A lysine on a beta strand marks the binding site on molybdopterin-guanine dinucleotide biosynthesis protein B from Halodesulfurarchaeum. It offers a backbone to pair with, a hydrocarbon stem to lean on and a positive charge. Its partner here is a 69-residue minibinder.

Target sequence: MKVVGVAGRRNTGKTTLLERLLEAVPESVRVATVKSIHHDIEFDTEGTDTHRHRLAGADRVIGITPTQSAEFRPVGKEDGVTLRDRLVELHEQGVDWVFVEGFKTAALPTILVGDIEETAVEGDRLFRVPDGTAVDGDEIFDRIRDIPDWKPS

Starting binder: MSAESEAYRLTLTFPVDGRRVTMIADIHIDGGRVDATFSSVPDRGSRPVVLDDAEIARMLAIGRELLRS

The predicted pose of the binder on its target:
Amino acid sequence: MKVVGVAGRRNTGKTTLLERLLEAVPESVRVATVKSIHHDIEFDTEGTDTHRHRLAGADRVIGITPTQSAEFRPVGKEDGVTLRDRLVELHEQGVDWVFVEGFKTAALPTILVGDIEETAVEGDRLFRVPDGTAVDGDEIFDRIRDIPDWKPS
Amino acid sequence: MSAESEAYRLTLTFPVDGRRVTMIADIHIDGGRVDATFSSVPDRGSRPVVLDDAEIARMLAIGRELLRS
């Protein structure tokens, strides 16, 4: 499995770059996307206190429609809440490529988008894309296709 | 211990072009700090969803509605 980080400030075209990359990846290749958020989630403690009381007596909450299913459940700290744990799960599911946003400290090989500082990421800085809205996805994918496989351990 | 840590998983499965896409949010709350990892994993032959702010907000809104049930 290959894993690549994409780092950049808001409004630098990261979303467009990711769309172009997903279009460029061969259809036979199974691809996942992953994003981290460290603040400003509406799932804050004020909104969750009442929800915790309902979950305390039940293992799961499930919603099902003809076209959608949703499950919400409590998990332990050890149950795969980290990036590494999620990447292990994806690897076990047979995912071939993962594009990751928001994990500057994960030491991933990383594409820099816009003017983000190189010191903002811990992994290998692959190259910079000055404007994510002005990219050829096939060219970008050709530059990353031969990166080393991600190591689970 | 004055601060409790909590972790939640929201799993949402929906169709895109006749194939399933699964979105997962792993939410960790520790001492009022919130860390979340979002992933999109399609069925074979489909594409993942790009996890922009709108998709994340929609996913979290679904999770909150399930908890109100």

All structures and effects on binding described here are computed by a model, not measured.

The lysine is target Lys35. The binder's third strand pairs with target residues Thr33 to Ile37, and its first strand with Ser69 to Val75. Its second strand, a loop and a helix add further contacts. Each variant makes one swap in the template, the best design so far, and is compared with it.

## D26H

Binder Asp26, on the second strand, rests against target Val81. D26H counts as a predicted loss for binding and is set aside. The model finds no reliable placement for this variant, so contacts cannot explain the loss.

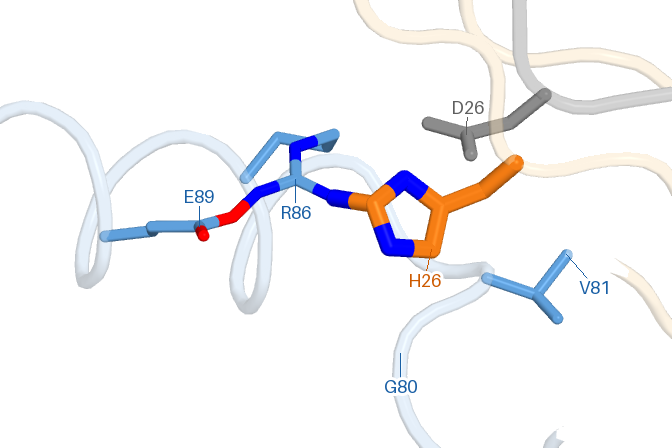
D26H, with the old side chain gray, the new one orange, and target Gly80, Val81, Arg86 and Glu89 blue. Throughout, dashed lines are the polar contacts of just the one model drawn; the discussion ignores those that don't recur across predictions.

## R47V

In the binder's loop, Arg47 hydrogen bonds to the backbone of target Leu22 and Val25. Per the model, R47V probably impairs recognition, so arginine stays. The bound arrangement is uncertain, but a short valine side chain cannot donate those hydrogen bonds, which plausibly costs the loop an anchor.

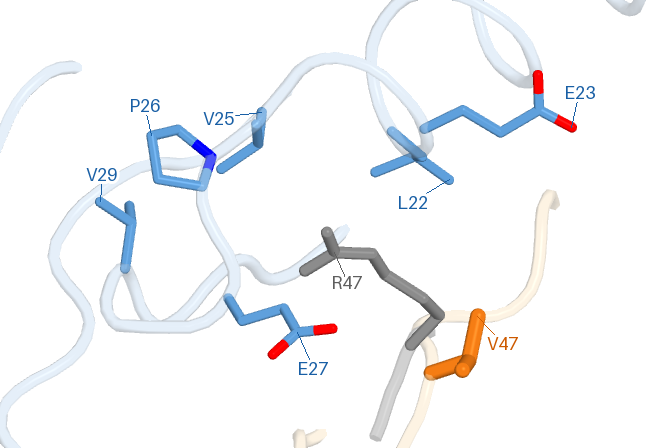
R47V beside target Leu22, Val25, Pro26 and Val29.

## D53E

Asp53, on the binder's helix, forms a salt bridge with target Lys35. D53E brings no predicted gain or loss and is not adopted. The longer glutamate gives up the bridge and approaches the like charge of target Asp40, while binder Pro42 gains contact with target Val31 and Ala32. The bridge appears dispensable, or its loss is offset.

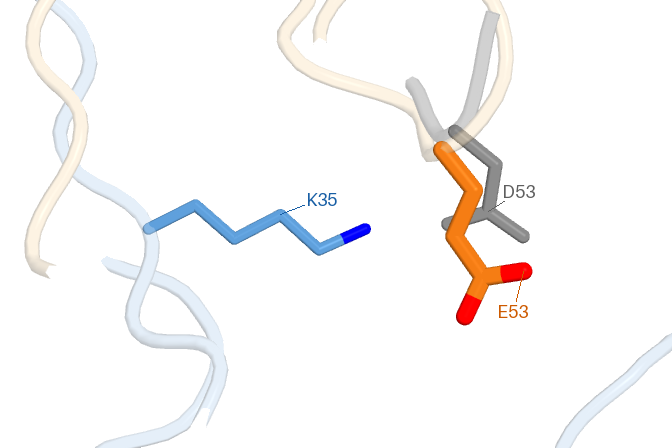
D53E beside target Lys35.

## A36E

Binder Ala36, on the third strand, pairs its backbone with target Ile37. Predicted affinity goes down with A36E, and the template stands. No dependable complex emerges, though a larger, charged side chain may be hard to accommodate where the strands meet.

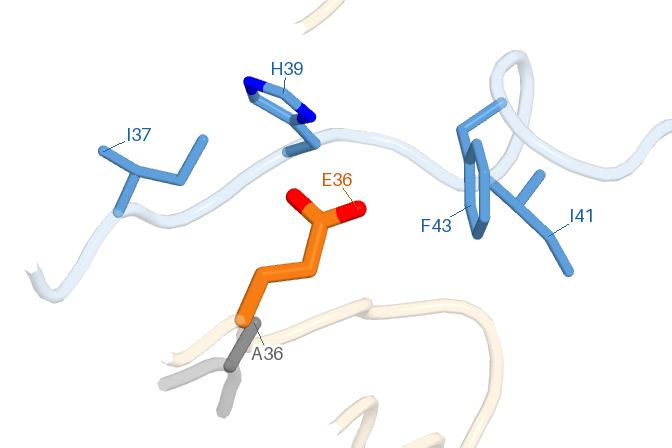
A36E among target Ile37, His39, Ile41 and Phe43.

## V34T

On the same strand, binder Val34 only grazes target Ile37, His38, His39, Ile41 and Phe43. V34T rates as a predicted gain and becomes the template. Threonine settles against target Ile41, binder Tyr8 reaches target Thr45, and binder Arg64 bonds to the backbone of target Glu42. Threonine keeps valine's branched shape, and its hydroxyl may better suit this partly polar target loop.

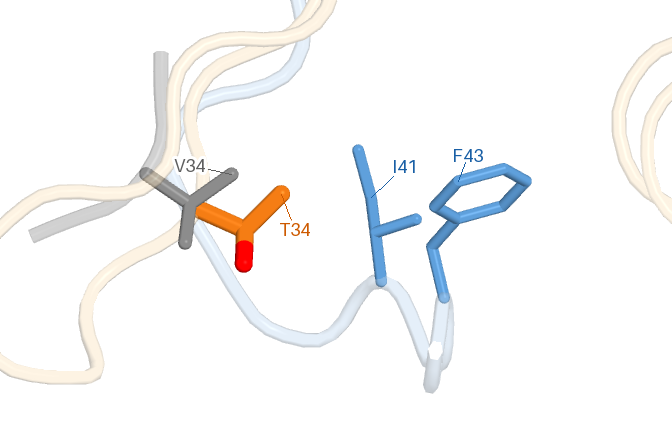
V34T beside target Ile41 and Phe43.

## L67K

Late in the binder's helix, Leu67 lies against target Phe72. The model suggests that L67K leaves recognition intact, and leucine is retained. Lysine touches the same ring, its methylene chain presumably standing in for leucine.

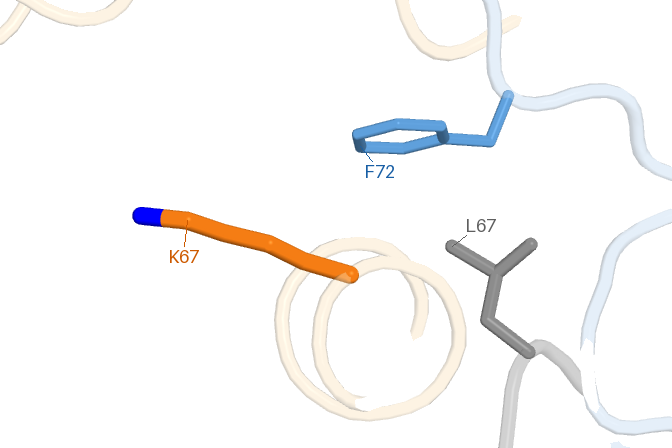
L67K beside target Phe72, with the old binder laid onto the new pose.

## G45N

Binder Gly45 sits in the loop, in slight contact with target Glu27. The G45N variant is dropped, as it is predicted to bind worse. The model cannot place it with confidence. The loop may need a backbone conformation that glycine adopts most easily, but no contact establishes this.

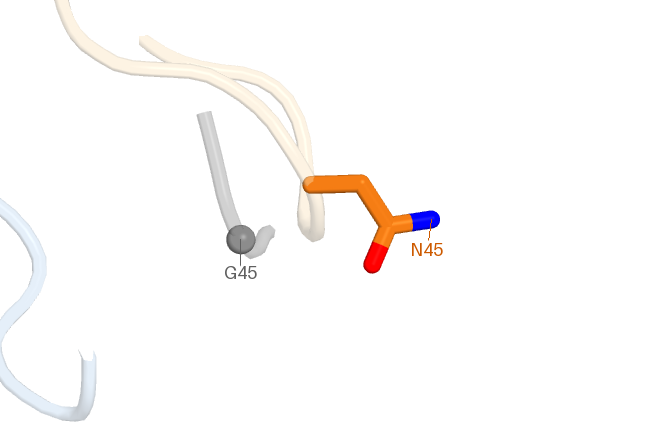
G45N, with no target residue close enough to be drawn.

## D53F

In the current template, binder Asp53 forms salt bridges with target Arg10 and Lys35. Predicted affinity falls with D53F, which is discarded. The ring lies on target Ile37, both bridges vanish, and binder Thr34 loses target Ile41. Since glutamate is tolerated without a bridge, the cost may owe as much to aromatic bulk as to lost charge pairing.

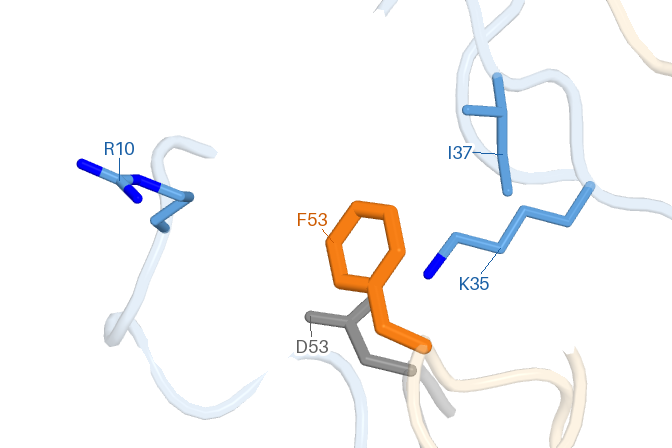
D53F among target Arg10, Lys35 and Ile37.

## A36K

Binder Ala36, the backbone partner of target Ile37, now receives a positive charge. A36K is a predicted loss, and alanine remains. Lysine preserves the pairing, bonds to the backbone of target Ile41 and touches target Phe43, but binder Thr34 parts from Ile41. With both charges disfavored, the position probably prefers a small, neutral side chain.

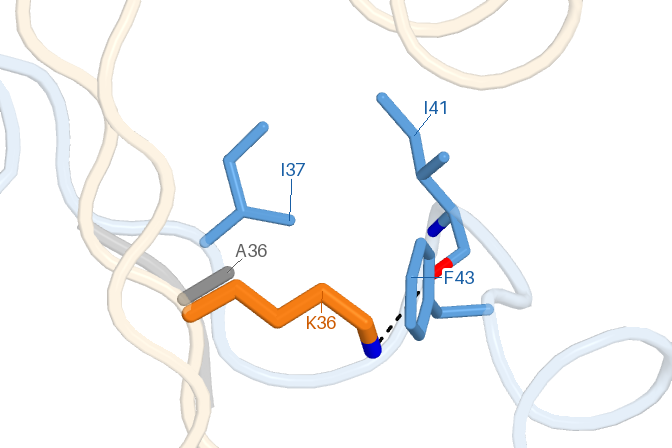
A36K among target Ile37, Ile41 and Phe43.

## T37W

Binder Thr37, on the third strand, contacts target Phe103. According to the model, T37W probably weakens recognition, and it is not kept. Tryptophan spreads across target Val34, Ser36, Val81, Thr82, Leu83 and Phe103, yet hydrogen bonds from binder Pro42 and Val49 to target Arg30 and Thr33 disappear. The large ring may wedge the neighboring interface apart.

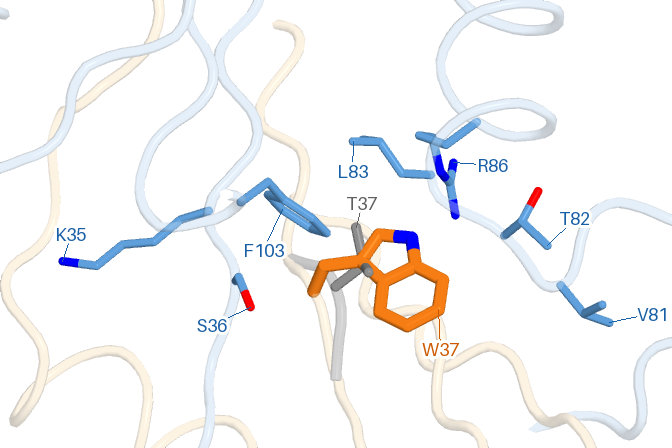
T37W among target Ser36, Val81, Thr82, Leu83 and Phe103.

## A7I

On the first strand, binder Ala7 touches target Val75 and pairs with its backbone. A7I is rejected, with weaker binding predicted. Isoleucine keeps those contacts, adds a backbone bond to target Gly76 and reaches target Glu78 and Val81, while binder Tyr8 loses target Thr45. These mostly added contacts do not explain the decline.

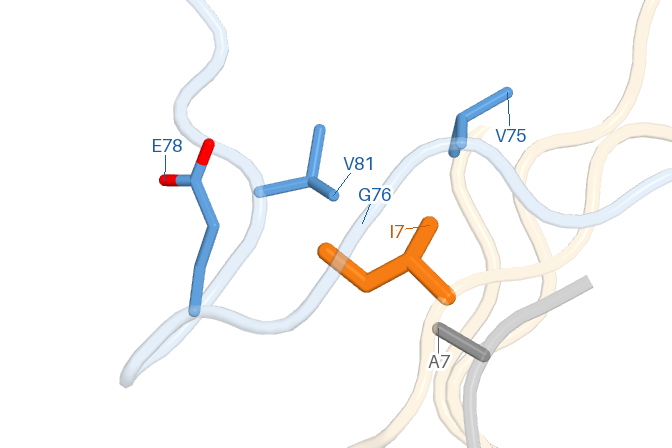
A7I among target Val75, Gly76, Glu78 and Val81.

## G63A

Gly63 lies within the binder's helix and has no persistent target contact. Predicted affinity goes up with G63A, which joins V34T in the template. The methyl group only brushes target Ala70, but binder Thr37 gains target Ser36 and Leu83, and binder Leu66 gains target Gln68, as some other contacts lapse. Alanine favors helices more than glycine does, so the benefit may be indirect.

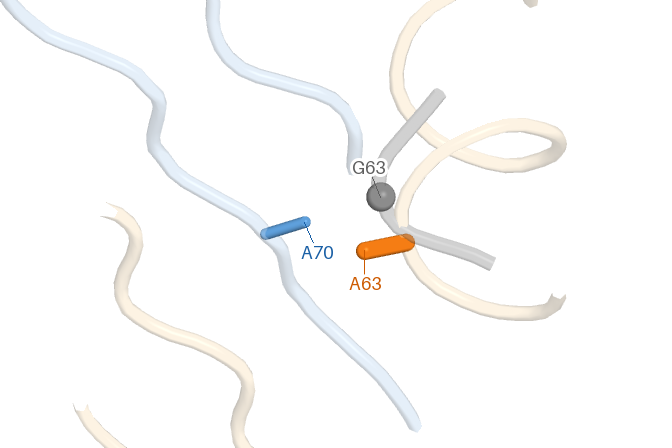
G63A beside target Ala70.

## T37I

Binder Thr37 now hydrogen bonds to target Ser36 and touches target Leu83. T37I is a predicted winner and is carried forward. Isoleucine gives up the hydrogen bond and nestles against target Thr82, Leu83 and Arg86, while binder His28 bonds to the backbone of target Asp79. A medium-sized, branched hydrophobe seems to fill a space that tryptophan overfills.

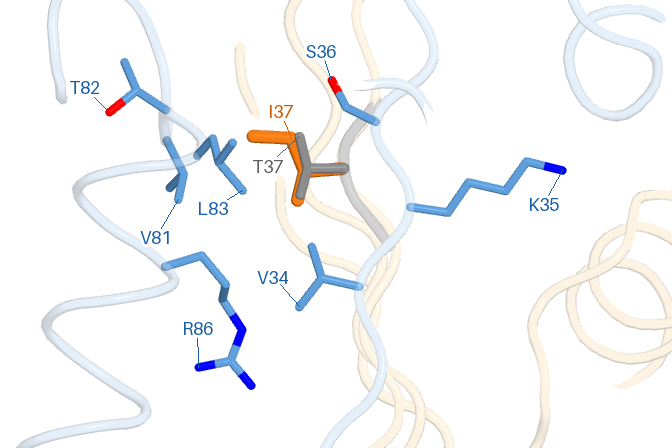
T37I among target Ser36, Thr82, Leu83 and Arg86.

## P48S

In the binder's loop, Pro48 sits against target Leu22, Val31, Ala32 and Thr33. The model indicates that P48S probably harms recognition, so proline stays. Serine barely reaches the same residues. Proline likely supplies both a nonpolar surface for this patch and rigidity for the loop.

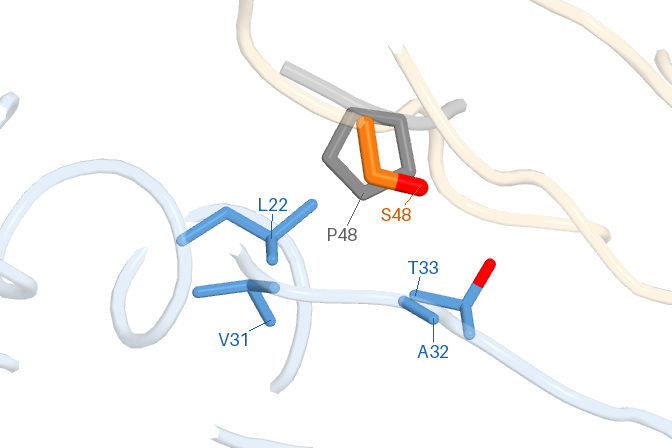
P48S among target Leu22, Val31, Ala32 and Thr33.

## F14R

Binder Phe14, on the first strand, makes only glancing contact with target Thr67 and Gln68. F14R is a keeper, predicted to bind better, and enters the template. Arginine is no closer to those residues. Farther along the strand, binder Ser5 bonds to the backbone of target Glu78, and binder Tyr8 meets target Asp44 and Arg54. Local contacts leave the gain unexplained.

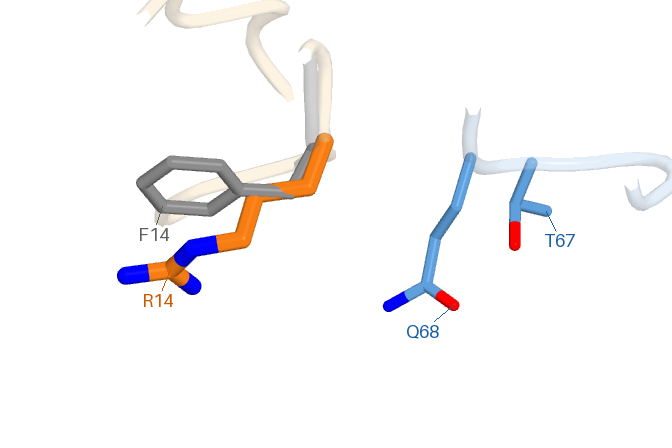
F14R beside target Thr67 and Gln68.

## L51I

Leu51, in the binder's loop, lies along target Thr33, Val34 and Lys35, and its backbone bonds to that lysine. Predicted affinity stays about the same with L51I, so the template is unchanged. Isoleucine keeps the packing, though the hydrogen bond and the salt bridge from binder Asp53 to Lys35 are lost. Nonpolar coverage may be what matters most here.

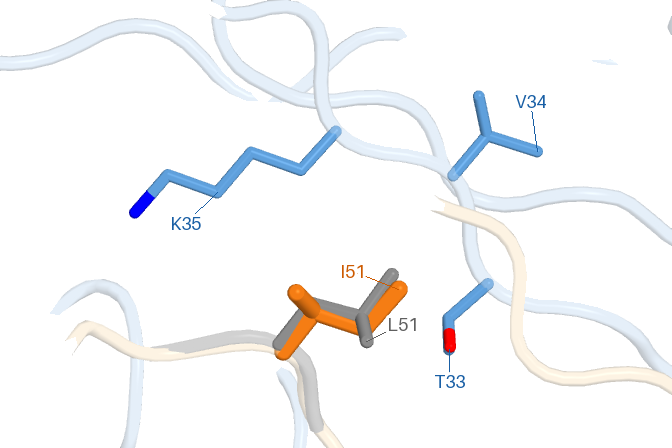
L51I along target Thr33, Val34 and Lys35.

## D52P

Just before the helix, binder Asp52 skims target Thr15 and Lys35. D52P ranks as a predicted loss and is left behind. Proline touches them just as lightly, while binder Leu66 loses target Gly63 and binder Arg14 gains target Gln68. The contacts give no clear cause, although aspartate often caps the start of a helix and proline cannot do so in the same way.

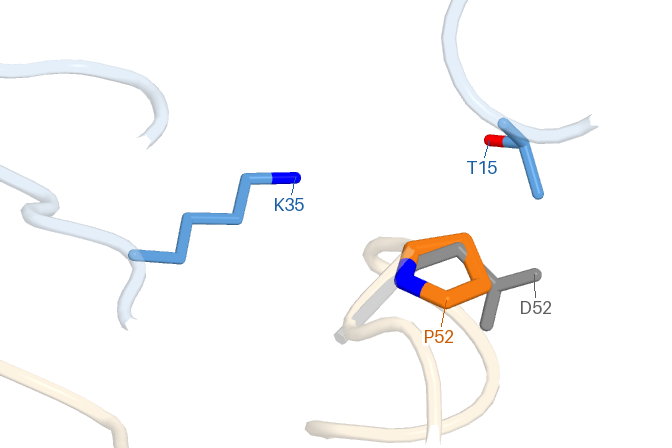
D52P beside target Thr15 and Lys35.

## L10I

Binder Leu10, on the first strand, rests on target Thr50 and Phe72. Per the model, L10I probably leaves recognition unchanged, and it is not adopted. Isoleucine keeps Phe72 and exchanges Thr50 for target Phe43, whose backbone loses its bond to binder Arg64. The trade appears roughly even.

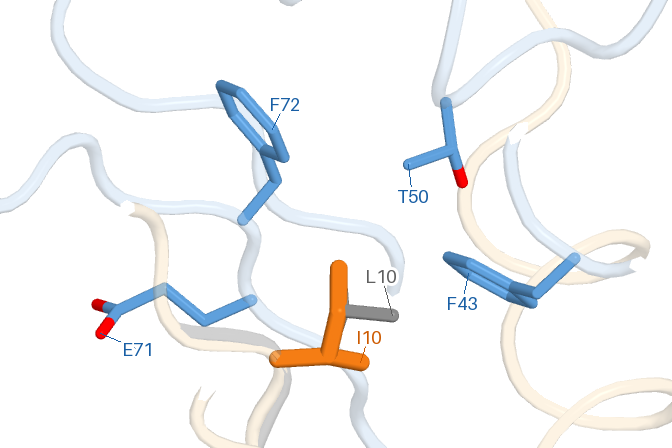
L10I among target Phe43, Thr50, Glu71 and Phe72.

## What the target asks of a binder

The best design combines V34T/G63A/T37I/F14R. It is predicted to bind far better than the start, and its interface is modelled with confidence.

Final binder: MSAESEAYRLTLTRPVDGRRVTMIADIHIDGGRTDAIFSSVPDRGSRPVVLDDAEIARMLAIARELLRS

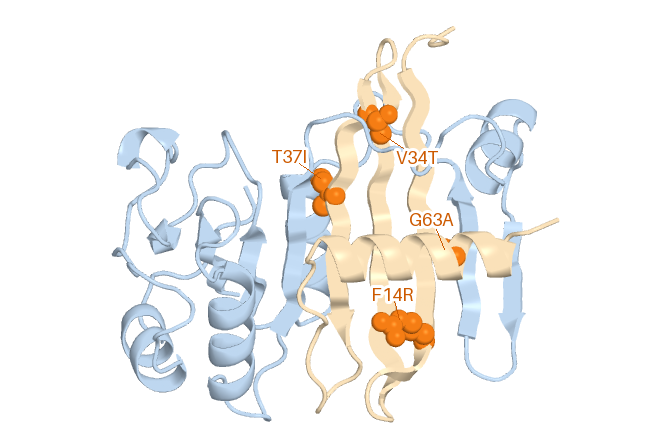
The final complex, with the target pale blue, the binder pale orange and side chains that differ from the start as orange spheres.

The predictions favor a binder that pairs with two target strands. Binder Ala7, Arg9, Thr11 and Thr13 bond through their backbones to target Val75, Arg73, Glu71 and Ser69, while binder Ala36, Phe38 and Ser40 do the same with target Ile37, Lys35 and Thr33. The binder's third strand does best with threonine at 34, a small residue at 36 and a moderate hydrophobe at 37.

In the binder's loop, the model prefers glycine at 45, arginine at 47 to reach the target backbone, and proline at 48 to cover the patch around target Leu22. Leucine or isoleucine serves at binder positions 10 and 51, either acid at 53, and leucine or lysine at 67. Alanine at 63 and arginine at 14 are favored despite scarcely touching the target.

The predictions argue against long charged side chains at binder position 36, bulky aromatics at 37 and 53, isoleucine at 7, histidine at 26 and proline at 52. Additional contacts alone are a poor guide, since several larger side chains touch more of this target yet are expected to bind it less well.